The target is a DUF3791 domain-containing protein from Bacteroidales, possibly just one domain of it. Its binding site is mostly helical, with a short loop.

Target sequence: MSKETLNIIEYTIALVNEFAKRYGLSEEDSFQYIDKYNGMELINQCYEIMHTLSFSDSVEGMASYCRRNGGAL

The starting binder is an antibody Fv: VH: EVQLVESGGGLVQPGGSLRLSCAASGFGDDVPAKHWVRQAPGKGLEWVAGISRYGSDKYYADSVKGRFTISADTSKNTAYLQMNSLRAEDTAVYYCARLAGVFRERNNYWGQGTLVTVSS VL: DIQMTQSPSSLSASVGDRVTITCRASQDIIFMLAWYQQKPGKAPKLLISWGWDPESGVPSRFSGSGSGTDFTLTISSLQPEDFATYYCQQYKHASGTFGQGTKVEIK

Predicted starting complex, target first:
């Protein structure tokens, strides 16, 4: 497993947890919501910019992306 | 209340140096990435440099690479732009800004700007 | 750097008109685009983030749309306070480049 892949995985876990806190979800429900609305693909494509943002900004971007894909949050 | 405040602008001769500061307050633990954006008189906005929330990643526009250095003092929540080898075309109002996000509307996304004039 | 091509460079419109401003990226930026309004002597004001999300307090007449490389800012019914210069900015890359601006003037 490359160092870059490990960094993306660690970032993903952190973002899912921060998203859960922001929206009052369990970590499992946060992951399932983000995954359902293609949010994991957003991380894979945009990791370079997303990991440089505050977690507040990253969570807002994820929520916005999920909403345009049909999410209610 | 969230604020970004620029300082350090002034008049400088071509080839000179100047250091700008961007002090951020009101963010608590949610430390933002910080960016410098400039606007020459009568011209549009030009992104200049950016620094990640903890200072580990730094980015520069091609027009300033090698001349400008962005840095951060996390203990003061302050970013700096060291500008060396200044040219007349660097004359602009320099804004400190954060990327779009959770910020409140009360002028928290952009500072008021600090004027840098490069002339003989 | 990702180049942002904004059009038109200026336009004249009357109060009540529908105004559209376009922004094209040289590479796919997915939805990582902001729209700003700037009035003379003032710092820019963020209107739309993430391509389509209006910021708090932004009137409902402002909307953003698009994805990939082509984005639009629409003002559905222009008001006197909307005469300003508008900028798009991509932030897909950390080098957050701006469009050249669109000046909206009263007819």

Binder residues carry H: (heavy) or L: (light), numbered sequentially along each chain; unprefixed residues are the target's. The site runs from L42 to R68, mixing nonpolar side chains with acidic D57 and E60 and basic R67 and R68. All structures and binding changes here are computed, and none is confirmed by measurement.

## Round 1

H:S52Y/H:F103S is likely beneficial for binding relative to the starting design, and becomes the running best. In CDR-H2, tyrosine rests against T52 as serine did. In CDR-H3, H:S103 grazes D57 and E60, where phenylalanine had no steady contact. Neighboring H:R104 gains a salt bridge to E60, while H:D30 and H:R53 lose hydrogen bonds. Neither swap can be credited alone.

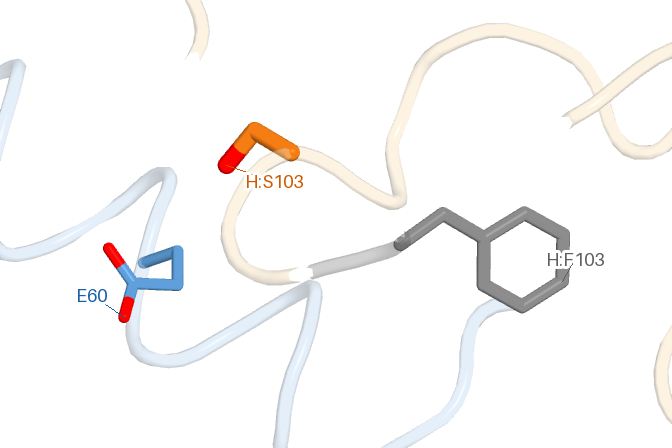
H:F103S near E60, with the old binder overlaid on the new pose; close-ups show old side chains gray, new ones orange and target residues blue. Dashes in these pictures mark polar contacts in a single prediction; some don't hold up in repeat predictions, and the text doesn't count them.

## Round 2

The binder bearing L:F31L/L:D53Q is predicted to engage the target far less tightly than the running best. Previously, L:F31 in CDR-L1 lay against L42, G61, S64 and Y65, while L:D53 in CDR-L2 hydrogen-bonded to S64 and paired with R68. The variant has no reliable pose; losing the ring, the charge or both may be responsible.

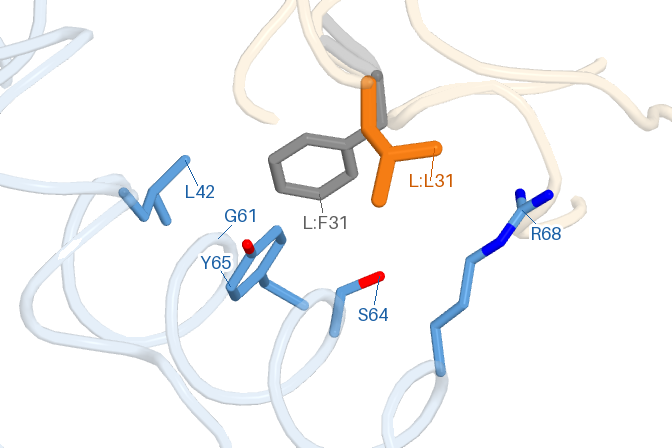
L:F31L with L42, G61, S64, Y65 and R68.

## Round 3

With H:N107G/L:I30V applied, predicted binding is enhanced, and both swaps carry forward. H:107 has no steady contact before or after. The smaller L:V30 keeps C46 but releases Q45 and Y65, and L:M32 now packs against M50, a favorable nonpolar pairing. H:R104 loses its bridge to E60, but also a potentially repulsive approach to R22.

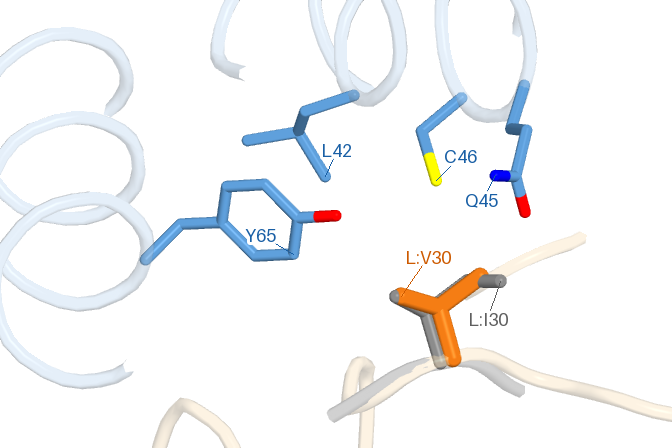
L:I30V with L42, Q45, C46 and Y65.

## Round 4

H:Y52W/H:G101R is likely detrimental to binding, so the running best stands. Tryptophan contacts T52 as tyrosine did. In CDR-H3, arginine forms a salt bridge with D57, which glycine only brushed. These contacts do not explain the decline, though added bulk or lost loop flexibility might.

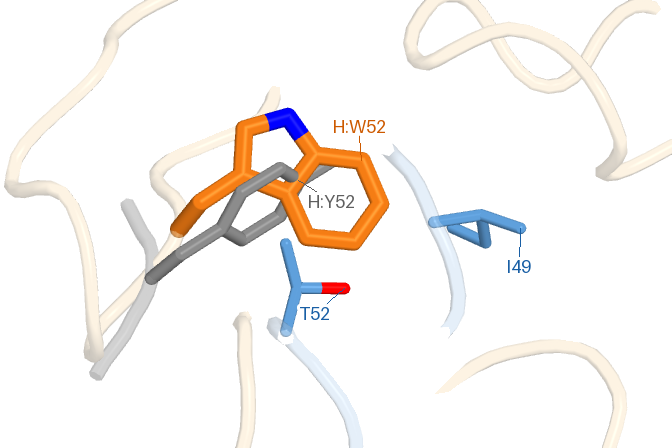
H:Y52W with I49 and T52.

## Round 5

The binder bearing H:G101V/H:S103K is expected to engage the target about as tightly as the running best, which stays. H:V101 only skims D57, and H:K103 loses serine's faint contacts without pairing with either nearby acid. H:R53 gains packing against H51. Both swapped positions seem peripheral in this pose.

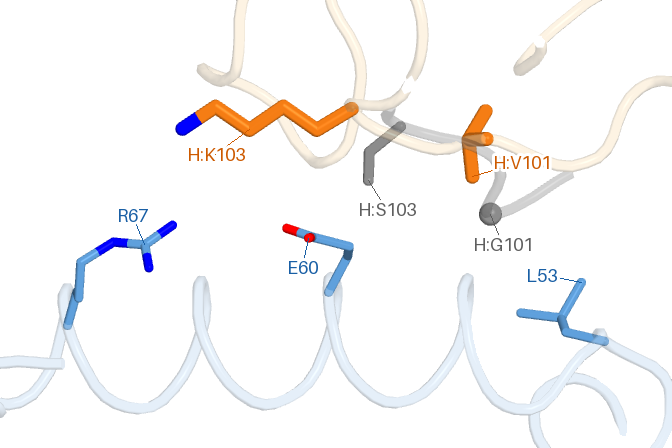
H:G101V/H:S103K with L53, E60 and R67.

## Round 6

With L:V30L/L:D53S applied, predicted binding is sharply reduced. Leucine contacts Q45 instead of C46, and L:M32 leaves M50. Uncharged L:S53 merely brushes E60 and S64, giving up aspartate's hydrogen bond to S64 and bridge to R68. Either disruption could be costly.

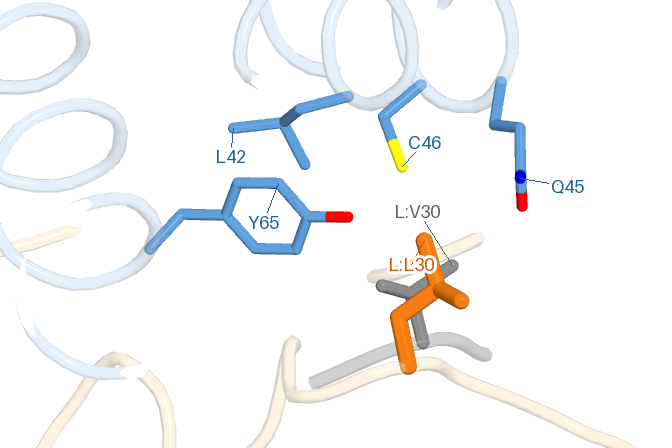
L:V30L with L42, Q45, C46 and Y65.

## Round 7

L:Y91R/L:K92L is likely very detrimental to binding. These CDR-L3 positions keep their contacts, L:91 grazing I49 and L:92 resting on C46. L:M32 loses M50, and H:R104 regains E60 without rescuing the design. Perhaps tyrosine supports the surrounding loops in a way a charged residue cannot.

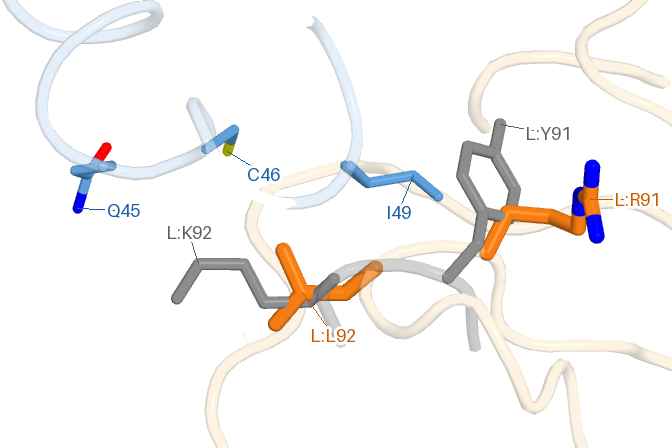
L:Y91R/L:K92L with Q45, C46 and I49.

## Round 8

The binder bearing H:D57Y/L:F31W is predicted to engage the target much less tightly than the running best. In CDR-H2, H:Y57 adds packing and a hydrogen bond to H51, where aspartate had no steady contact. But L:W31 keeps only Y65 and R68, losing L42, G61 and S64, and L:M32 leaves M50. The larger ring may fit this helical surface poorly.

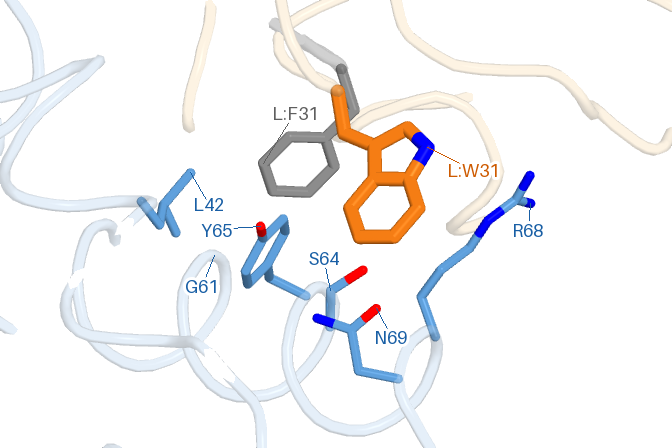
L:F31W with L42, G61, S64, Y65, R68 and N69.

## Round 9

With L:H93S/L:A94P applied, binding is presumably maintained, and the running best stays. Serine grazes I49 as histidine did. Proline packs against E48 and I49, where alanine only brushed I49. Extra contact at this edge of CDR-L3 brings no evident benefit.

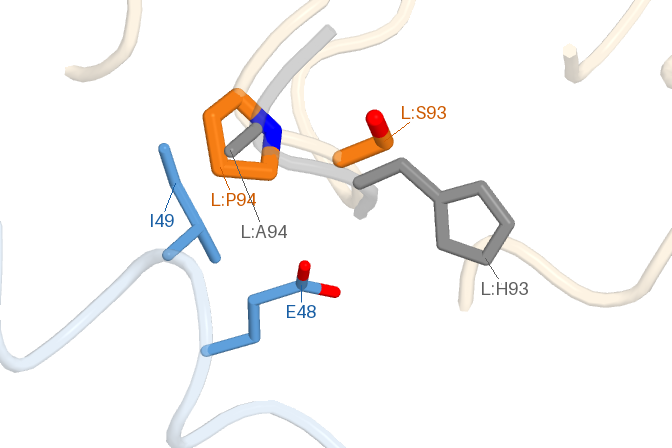
L:H93S/L:A94P with E48 and I49.

## Round 10

H:Y59K/L:F31R is likely highly detrimental to binding, and yields no dependable pose. H:Y59 in CDR-H2 had no steady contact, whereas L:F31 had a broad one. Arginine there would replace a flat nonpolar ring with positive charge near R68, a plausible but unproven cause.

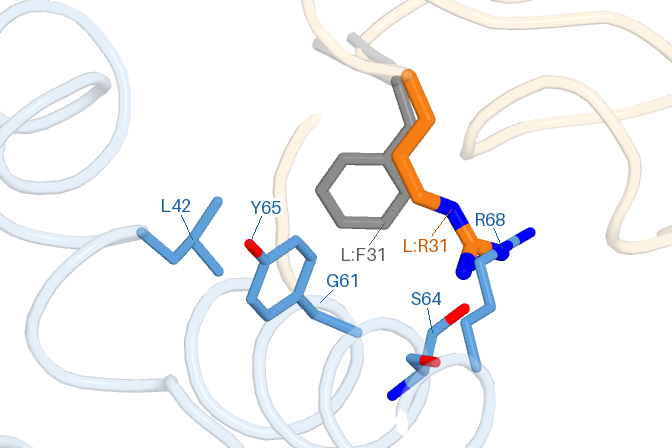
L:F31R overlaid on the earlier pose, with L42, G61, S64, Y65 and R68.

## Round 11

The binder bearing L:F31W/L:A94T is expected to engage the target far less tightly than the running best. Threonine trades a faint touch on I49 for one on E48. Tryptophan again retains only Y65 and R68. The same loss with a different partner swap strengthens the inference that phenylalanine fits better.

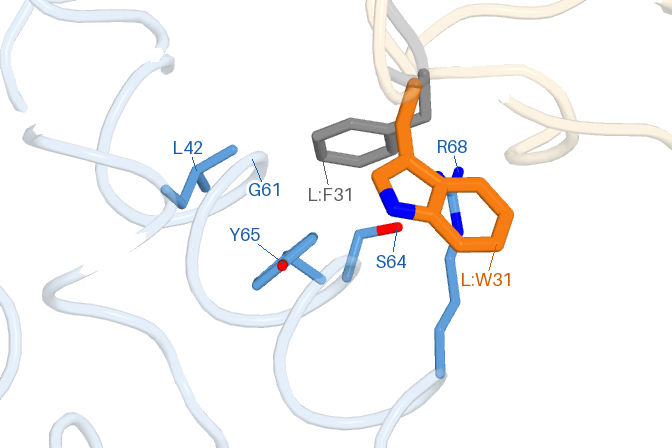
L:F31W with L42, G61, S64, Y65 and R68.

## Round 12

With L:W52D/L:Y91D applied, predicted binding is greatly reduced. In CDR-L2, L:D52 replaces tryptophan's packing on R68 with a salt bridge, while L:91 still grazes I49. H:R106 gains a bridge to D57, and L:W50 reaches Y65 and R68. However, L:V30 loses C46, L:M32 loses M50, and L:D53 loses its hydrogen bond to S64. New charge pairs apparently cannot offset this rearrangement.

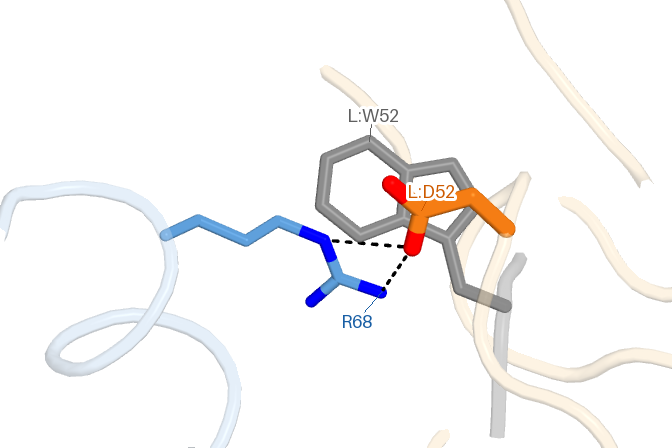
L:W52D with R68.

## Round 13

H:R104H/L:D53G is likely strongly detrimental to binding. Histidine skims E60 just as arginine did. Glycine, lacking a side chain, loses both S64 and R68, and L:M32 leaves M50. As in rounds 2 and 6, removal of the L:D53 carboxylate is a suspect, though never tested alone.

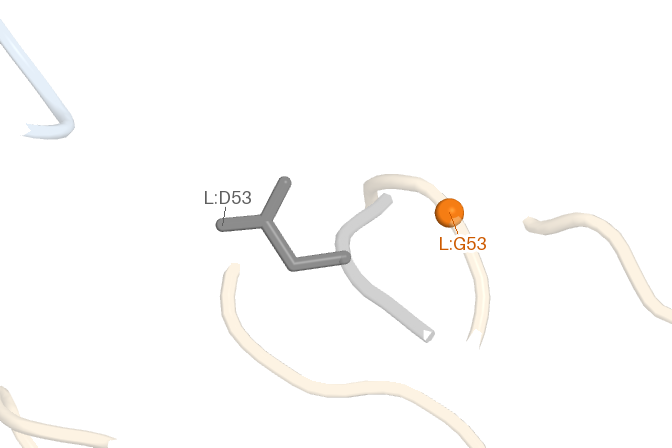
L:D53G, with the old binder overlaid on the new pose and no target residue near enough to draw.

## Round 14

The binder bearing H:P32Y/L:W52D is predicted to engage the target more tightly than the running best, and replaces it. H:32 in CDR-H1 has no steady contact either way, though it could act indirectly. L:D52 again bridges to R68, this time without losses elsewhere. Aspartate seems suited to this basic patch, which points to L:Y91D as the likelier problem in round 12.

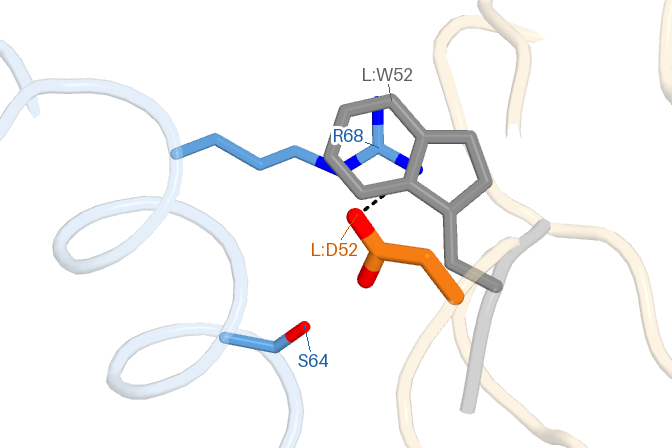
L:W52D with S64 and R68.

## Round 15

With H:D57N/H:V102A applied, binding is presumably maintained, and neither swap is kept. H:N57 loses aspartate's faint touch on T52. Valine brushed the target's D57 and E60, and alanine still brushes D57. Such marginal contacts seem to contribute little.

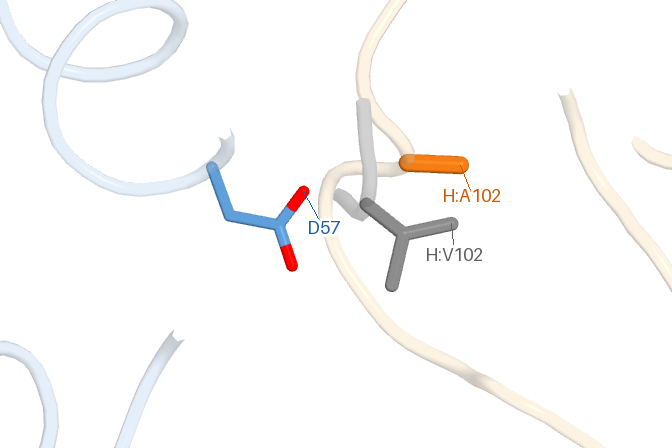
H:V102A with D57.

## Round 16

H:Y59F/L:F31K is likely very detrimental to binding, and no trustworthy pose emerges. H:Y59, with no steady contact, loses only a hydroxyl. The harsher change is lysine in place of the ring packed between L42 and R68, making L:F31K the more probable cause.

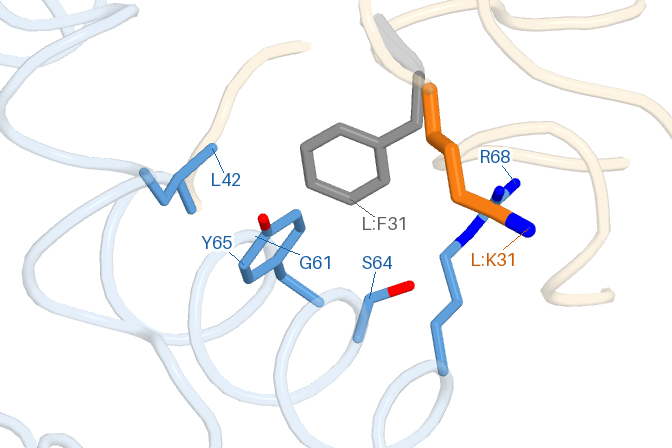
L:F31K overlaid on the earlier pose, with L42, G61, S64, Y65 and R68.

## Round 17

The binder bearing H:Y59E/L:G51R is expected to engage the target much less tightly than the running best, and cannot be placed reliably. L:G51 in CDR-L2 grazed R68, so arginine could crowd or repel it. Yet every variant altering H:Y59 lacks a dependable pose, so that tyrosine may also matter indirectly.

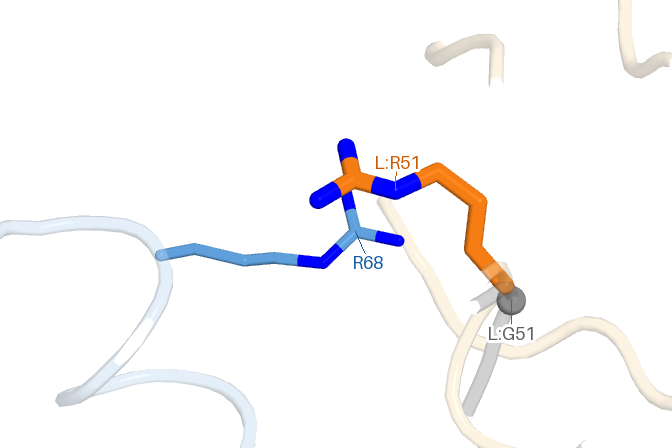
L:G51R overlaid on the earlier pose, with R68.

## What the predictions favor

The overall best comes from round 14 and carries H:P32Y/H:S52Y/H:F103S/H:N107G/L:I30V/L:W52D. It is predicted to bind far better than the start, with a moderately confident interface.

Final sequence: VH: EVQLVESGGGLVQPGGSLRLSCAASGFGDDVYAKHWVRQAPGKGLEWVAGIYRYGSDKYYADSVKGRFTISADTSKNTAYLQMNSLRAEDTAVYYCARLAGVSRERGNYWGQGTLVTVSS VL: DIQMTQSPSSLSASVGDRVTITCRASQDIVFMLAWYQQKPGKAPKLLISWGDDPESGVPSRFSGSGSGTDFTLTISSLQPEDFATYYCQQYKHASGTFGQGTKVEIK

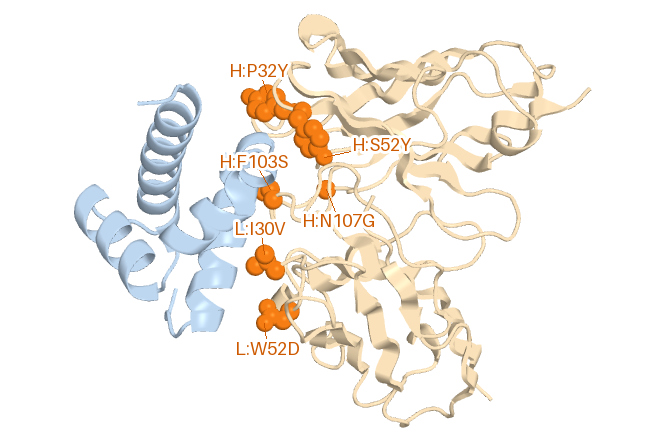
The final complex, with the target pale blue, the binder pale orange and side chains changed from the start as orange spheres.

Because swaps came in pairs, individual preferences remain inferences. The predictions favor a nonpolar light-chain core: phenylalanine at L:31 against L42, G61, S64, Y65 and R68, compact valine at L:30 against C46, and methionine at L:32 against C46, I49 and M50. L:W50 covers L53, G61 and S64. Beside this core they favor acids, with L:D52 pairing with R68 and L:D53 with R67 in the final model.

The heavy chain adds H:Y52 and H:R53 packing around T52, H:S103 hydrogen-bonding to S56 and D57, and H:R104 pairing with E60, albeit near the like-charged R67. Positions H:101 to H:103, L:93 and L:94 tolerate some variation.

The predictions argue against replacing L:F31, removing the charge at L:53, or putting charge at L:91, and suggest caution at L:G51 and H:Y59. Above all, they disfavor gaining a salt bridge or hydrogen bond at the expense of the light chain's nonpolar packing.